Target, a DUF1569 domain-containing protein from the Bacteroidota/Chlorobiota group: MKNLLNAAVNKEIIDRLNSLTPSSQAQWGKMDVAQMLAHCQVPMQVAVGEVKLKKGWIGIFFGRLVKKQLMSDKPLKRGLPTDKSFLVVDQRDFDVEKEKLAVLINHFVAKGPMGISKNPHPIFGDMTPDEWGYLAWKHLDHHLTQFGA

Starting design, a 72-residue minibinder: SDEEYHAFLEEFLEEIGKENADEYADENLESPQIKEILRVTIILNGGVEYSDVEGLSAEELLDILTNLLAQV

Co-folded model of the target and the binder:
């Protein structure tokens, strides 16, 4: 399993991020590339411990089941309707958002397994460092793939 | 509505006990009540119509929910 705490995996993700341009086109979904880059920042802020979110009803009922499926090797499904989960609908600056995301990705690996969030995931509950690393990788891989990277 | 759905969830959680909700859902995944909670959760978070999730199996519903929540 890929782990964003691994330096080689982290570098691969950074190289993919750097391959994007302001003209990169979504293969699915309604966000443009700059909006996608902004969207990816919130999960990374949670993972590094900069943001703490409350557990909701979804996590109470389905958090364990969803986590089990998410931590499998099964890829994320493409093309699902998305508008409520994506609050980035305003115009974003590609270079600004790319830099912000790159800083968060580099900060994540620099913090390492002992320095990243010790708070429960708002949906998935308690997370080991390896689980945080896989989740962070899987989410970034999904959206980088979304834009041909 | 969101308010009606959350009120329903609160009443349902009081019946089964909040601390056991995830085990209850796992053990009763194919029950009409758990499947309906899955459908409404997907609709409210994914902006799909009921017709898009009506008739789906619990496994299909859970797969859709997993993909929606992985984007948070």
């Amino acid at each position: 399993m890929k782990n964003l705490l691994n330096a080689a995996v982290n570098k691969e993700i950074i190289d993919r991020l750097n391959s994007l341009t302001p003209s990169s086109q979504a293969q699915w979904g309604k966000m443009d590339v700059a909006q996608m880059l902004a969207h990816c920042q919130v999960p990374m802020q949670v993972a590094v411990g900069e943001v703490k979110l409350k557990k909701g009803w979804i996590g109470i009922f389905f958090g364990r089941l969803v986590k089990k499926q998410l931590m499998s090797d099964k890829p994320l499904k493409r093309g699902l309707p998305t508008d409520k989960s994506f609050l980035v609908v305003d115009q974003r600056d590609f270079d600004v958002e790319k830099e912000k995301l790159a800083v968060l990705i580099n900060h994540f690996v620099a913090k390492g397994p002992m320095g990243i969030s010790k708070n429960p995931h708002p949906i998935f509950g308690d997370m080991t460092p390896d689980e945080w690393g896989y989740l962070a990788w899987k989410h970034l891989d999904h959206h980088l793939t979304q834009f041909g990277a | 509505s969101d308010e009606e759905y959350h009120a329903f969830l609160e009443e349902f959680l009081e019946e089964i006990g909040k601390e056991n909700a995830d085990e209850y859902a796992d053990e009763n995944l194919e029950s009409p009540q758990i499947k309906e909670i899955l459908r409404v959760t997907i609709i409210l978070n994914g902006g799909v119509e009921y017709s898009d999730v009506e008739g789906l199996s619990a496994e299909e519903l859970l797969d859709i929910l997993t993909n929606l929540l992985a984007q948070v």

The site comprised a largely hydrophobic helical stretch of the target from W57 to L70, the segment from K74 to K84, and nearby residues including H39, I123, F124 and H139. Binder helices 1 to 3 gathered around target W57, F61 and F62, while helix 4 lay along target V66 and Q69 and the following loop. All structures and effects reported here were computed by prediction, not measured. Each round made replacements in the best binder so far, called the template.

## Round 1: Q71G

Binder Q71, in the C-terminal loop, rested against target H39. Replacing it with glycine boosted predicted binding, and the variant became the template. The G71 backbone hydrogen-bonded to target H39 and H139, suggesting that removal of the side chain let the main chain approach both histidines.

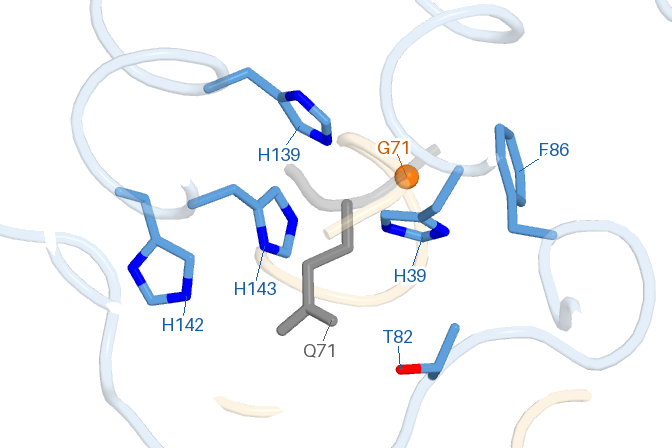
Q71G near target H39, H139, H142 and H143, with the old side chain in gray, the new residue in orange and target residues in blue. Throughout, dashed lines are the polar contacts of just the one model drawn; the text counts only contacts that most of the models share.

## Round 2: L69A

Binder L69, in helix 4, contacted target I58, V66 and F124. Applied to the template, L69A strongly favored modelled binding and was carried forward. Alanine kept target V66 and F124 and exchanged I58 for I123. This hydrophobic patch probably accommodated a methyl group more easily than a branched leucine.

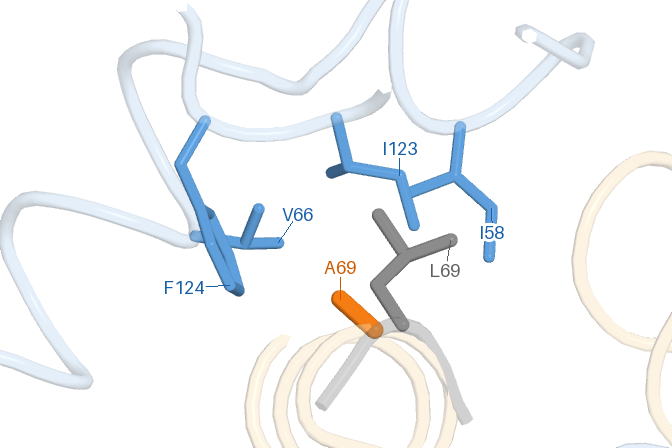
L69A among target I58, V66, I123 and F124.

## Round 3: D22N and G46A

Binder D22, in helix 2, lay against target R64 and hydrogen-bonded to its backbone; G46, in helix 3, grazed target P81, T82 and K84. With both replacements applied, binding was predicted to strengthen, and both were kept.

N22 bonded to the backbone of target G59, I60, G63 and R64, while binder A46 remained peripheral. Unlike aspartate, asparagine can donate hydrogen bonds to backbone carbonyls, a plausible source of the gain, although this round did not separate the two changes.

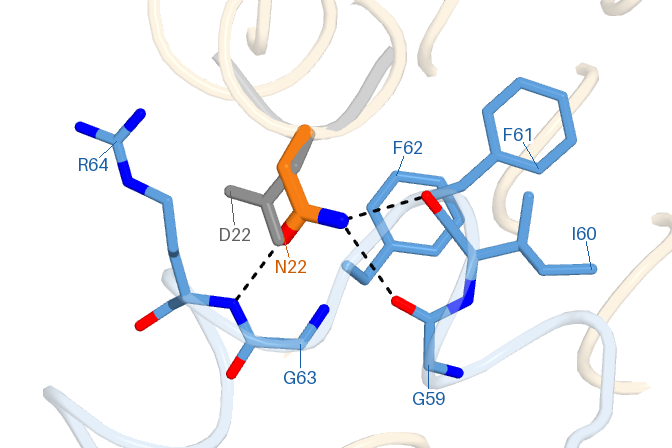
D22N beside the target segment from G59 to R64.

## Round 4: L68F

Binder L68, in helix 4, touched target T82 and D83. For predicted binding, L68F was of little consequence, and the template was retained. Phenylalanine additionally reached target I58 and P81, but a salt bridge between binder D63 and target K77 disappeared, so gains and losses may have cancelled.

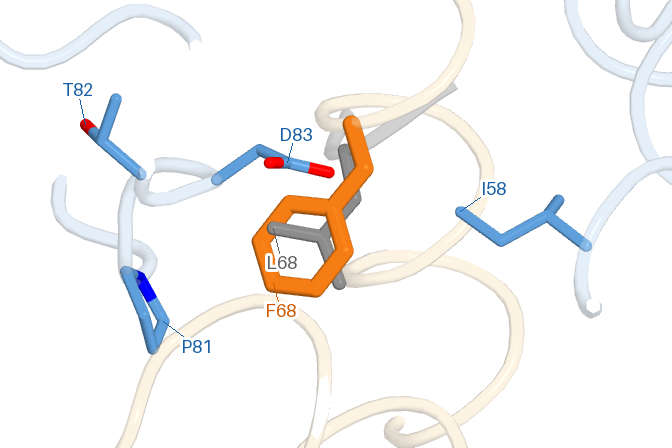
L68F with target I58, P81, T82 and D83.

## Round 5: L9R and E59V

Binder L9, in helix 1, sat against target W57 and F61, and E59, in helix 4, formed a salt bridge with target K74. Once both replacements were in the sequence, predicted affinity was far lower, and neither was kept.

R9 retained only target W57, V59 had no stable partner, and binder H6 lost its hydrogen bond to target W57. Either a charge beside the aromatic rings or the broken salt bridge could have contributed.

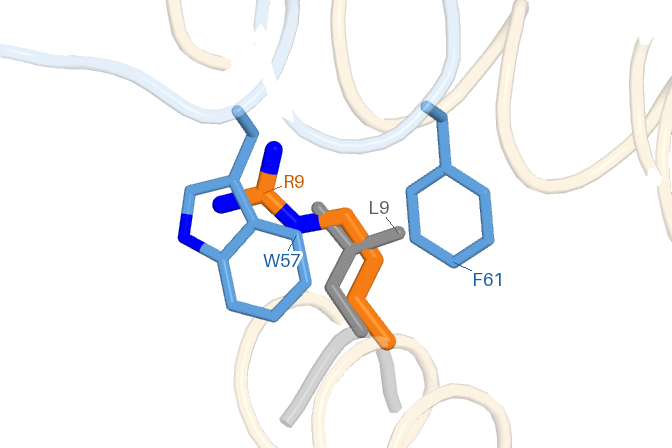
L9R next to target W57 and F61.

## Round 6: E59G

Binder E59, the partner of target K74, was next replaced alone. E59G left predicted binding essentially as it was and was not adopted. Glycine made no lasting target contact, so the salt bridge appeared dispensable. This pointed to L9R as the likelier cause of the preceding loss, though valine at binder position 59 was not tested alone.

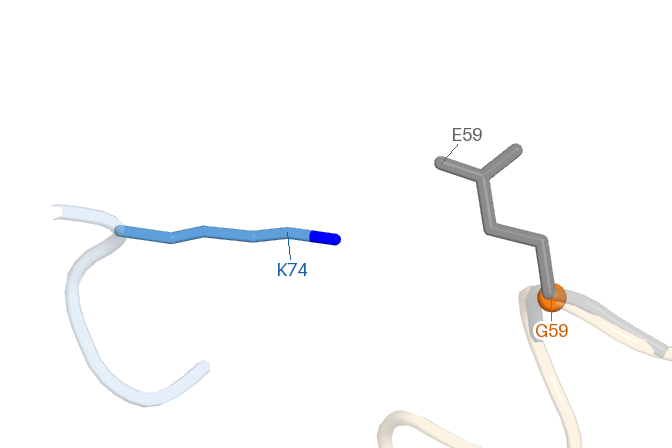
E59G opposite target K74.

## Round 7: I64S

Binder I64, in helix 4, leaned on target loop residues L80 and P81. Applied to the template, I64S was roughly neutral for modelled binding and was set aside. Serine only brushed the same pair, implying that this hydrophobic contact contributed little.

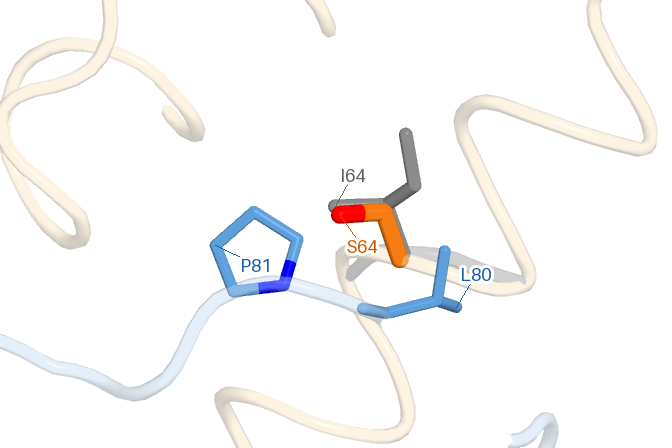
I64S beside target L80 and P81.

## Round 8: L9D and N22Q

Binder L9 contacted target W57 and F61, while binder N22 bonded to the backbone of target G59, I60, G63 and R64. When both were replaced, binding was expected to weaken, and the template stood.

D9 lost target F61. Q22 touched that ring but kept backbone bonds only to target G59 and R64. A carboxylate on an aromatic surface and an overlong amide were both plausible liabilities, and their effects could not be separated.

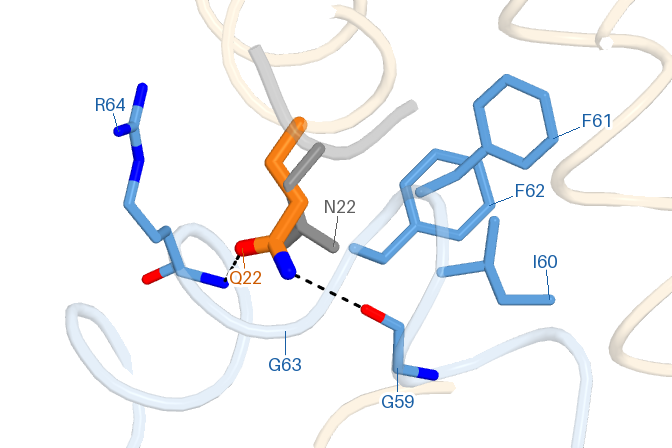
N22Q along target residues G59 to R64.

## Round 9: H6L and N22D

Binder H6, in helix 1, hydrogen-bonded to target W57, and binder N22 engaged the target backbone between G59 and R64. For predicted binding, the paired replacement was harmful and was dropped.

L6 made only nonpolar contact with target W57, and binder D22 lost the backbone bonds, consistent with a carboxylate's inability to donate them. Both positions gave up hydrogen bonding, so either could have been responsible.

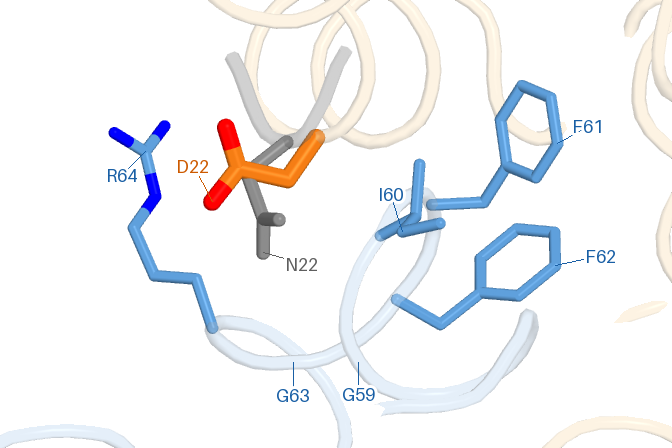
N22D facing target residues G59 to R64.

## Round 10: G71K

Binder G71 bonded through its backbone to target H39 and H139. With lysine in its place, computed affinity was much lower, and glycine was retained.

K71 lay against both histidines without those bonds, and neighboring binder V72 lost its backbone bond to target T82 and its contact with target H142. As with the original glutamine, a long side chain probably held the main chain away.

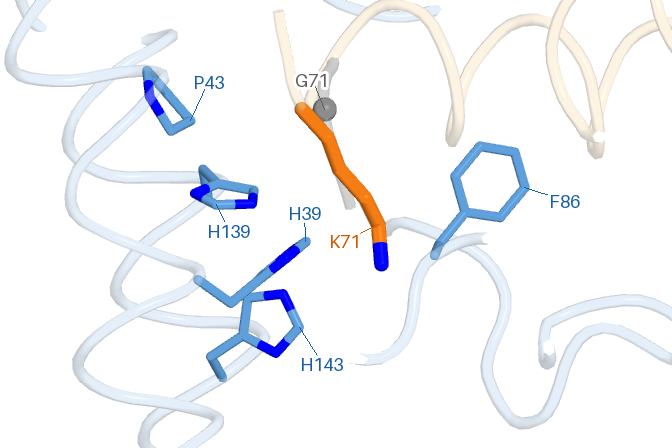
G71K among target H39, P43, F86, H139 and H143.

## Round 11: F12Y

Binder F12, in helix 1, met target F61. Adding a hydroxyl through F12Y left modelled binding about where it was, and the template did not change. Tyrosine made no persistent target contact, suggesting that this ring pairing was not essential.

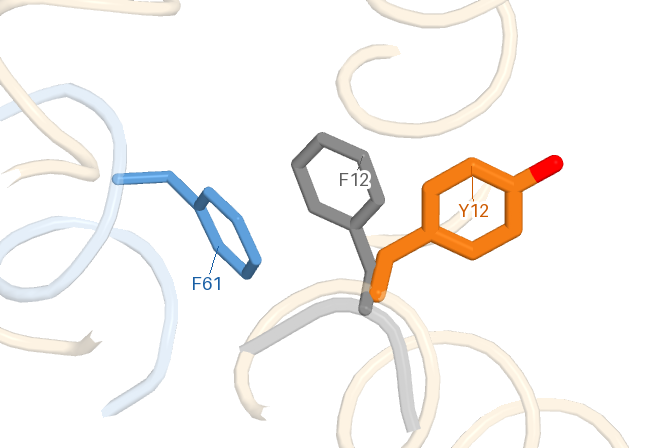
F12Y near target F61.

## Round 12: D63L

Binder D63, in helix 4, hydrogen-bonded to target Q69 and formed salt bridges with target K74 and K77. On the template, D63L was about neutral for predicted binding and was not kept.

Leucine merely skimmed target Q69 and L80, and the bridge from binder E59 to target K74 also vanished. Such polar pairs may have offered little net benefit because water competes for them.

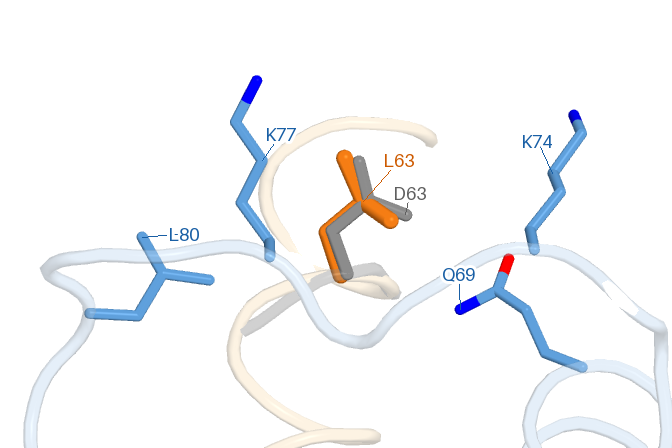
D63L with target Q69, K74, K77 and L80.

## Round 13: I34A

Binder I34, in helix 3, adjoined target F62. When I34A was applied, binding was predicted to persist nearly unchanged, and isoleucine stayed in the template. Alanine scarcely reached the ring, which other binder residues probably covered well enough.

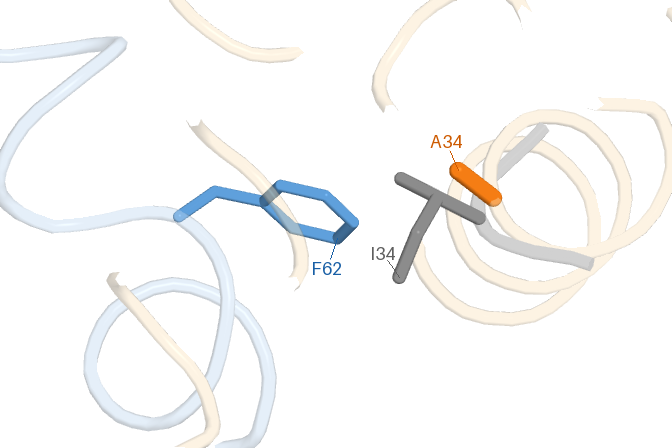
I34A beside target F62.

## Round 14: E23N

Binder E23, in helix 2, had only marginal contact with target R64. For modelled binding, E23N was inconsequential and was not carried forward. Asparagine gained a hydrogen bond to target R64, but a bond at the rim of the interface apparently added little.

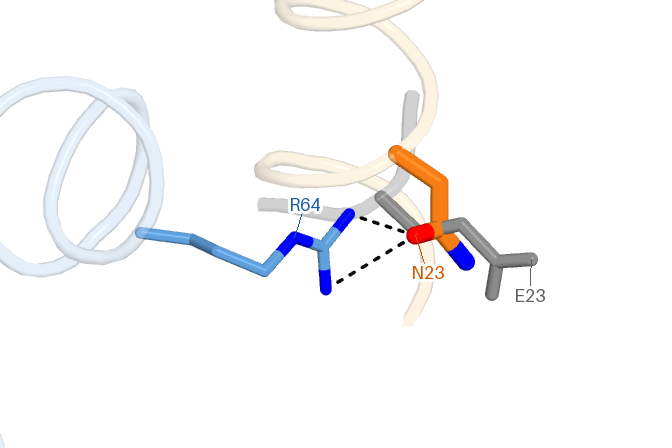
E23N next to target R64.

## Round 15: H6W

Binder H6, hydrogen-bonded to target W57, was this time replaced alone. Once tryptophan was in the sequence, expected affinity was lower, so histidine remained. W6 pressed against target W57 without the bond, as leucine had, suggesting that nonpolar contact could not substitute for the polar interaction.

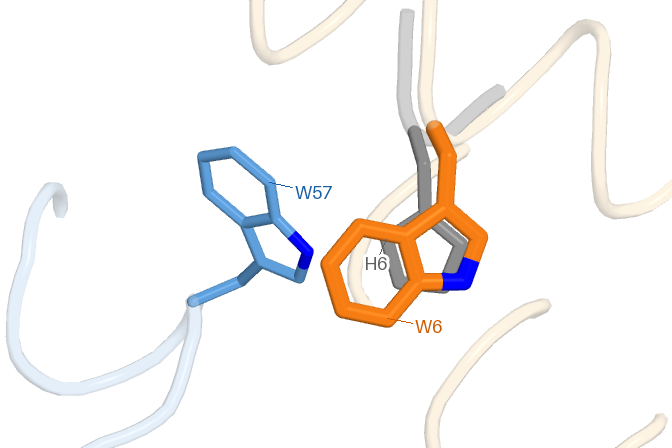
H6W alongside target W57.

## Round 16: A69L

Binder A69 nestled against target V66, I123 and F124. Restoring leucine sharply reduced predicted binding, and the template kept alanine.

Leucine held the same partners and added target I58, but binder D26 lost its salt bridge to target R64 and binder T41 lost target I58. In agreement with round 2, extra bulk here seemed to disturb the seating of the other helices.

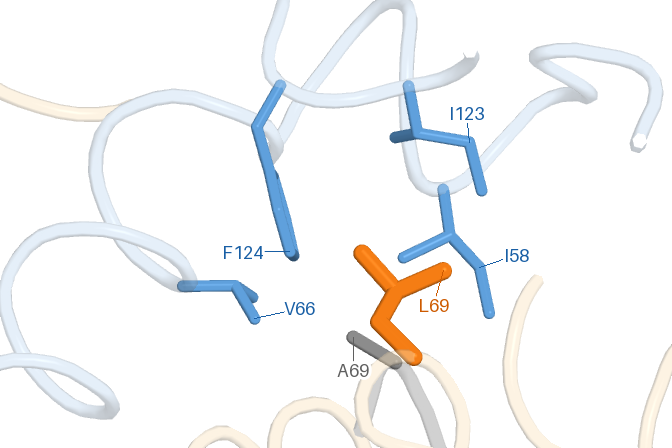
A69L among target I58, V66, I123 and F124.

## Round 17: L38Q

Binder L38, in helix 3, lay on target F62. Applied to the template, L38Q favored predicted binding and was adopted.

Glutamine still touched target F62. Elsewhere, binder L68 and A70 gained target I58 and L70, respectively, while binder D63 lost its salt bridge to target K77 and binder L65 lost target V66. These mixed shifts did not clearly explain the improvement.

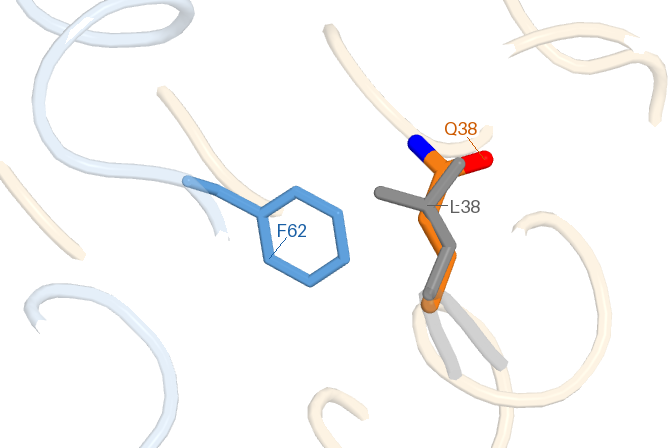
L38Q against target F62.

## Round 18: L9Y

In the updated template, binder L9 contacted target W57. When L9Y was applied, binding was predicted to weaken, and leucine was retained.

Tyrosine reached both target W57 and F61, but binder E10 lost its contact with target W57. Together with the arginine and aspartate variants, this suggested a position suited to a moderately sized, nonpolar side chain.

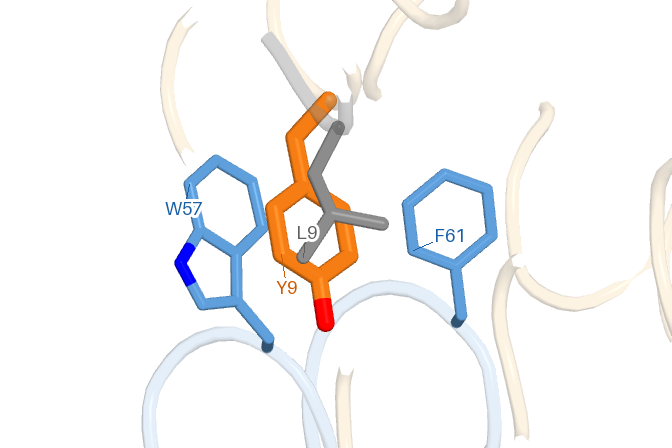
L9Y with target W57 and F61.

## The resulting design

The best design overall was the template from round 17: SDEEYHAFLEEFLEEIGKENANEYADENLESPQIKEIQRVTIILNAGVEYSDVEGLSAEELLDILTNLAAGV

It carried D22N, L38Q, G46A, L69A and Q71G. Its predicted binding was far better than that of the starting design, and its interface was modelled with confidence.

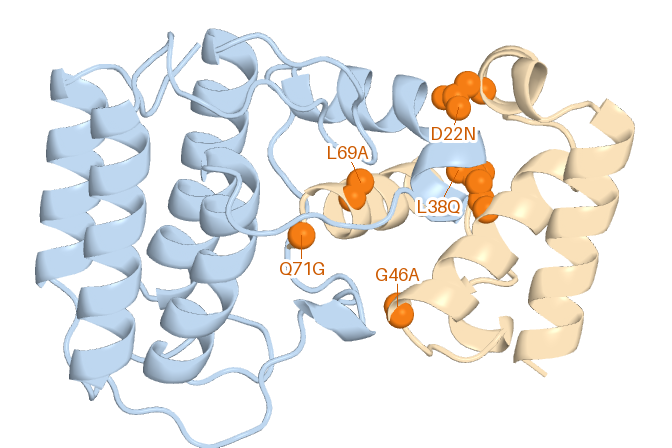
The final complex, with the target in pale blue, the binder in pale orange and side chains that differ from the start as orange spheres.

The predictions most clearly favored small residues near the binder's C terminus: alanine at 69 against target V66, I123 and F124, and glycine at 71, whose backbone bonded to target H39 and H139. Around target W57, they favored a hydrogen-bonding histidine at binder position 6 and leucine at 9. Asparagine appeared to suit binder position 22, bonding to the target backbone between G59 and R64, although it was only ever changed alongside another residue. Glutamine was preferred to leucine at binder position 38 for unclear reasons, and the contribution of binder A46 was not isolated.

Individual replacements at binder positions 12, 23, 34, 59, 63, 64 and 68 made little computed difference, even when they removed salt bridges. The predictions argued chiefly against bulk at binder positions 69 and 71 and large aromatic rings at 6 and 9, and more tentatively against charge at 9 and an acidic or longer side chain at 22.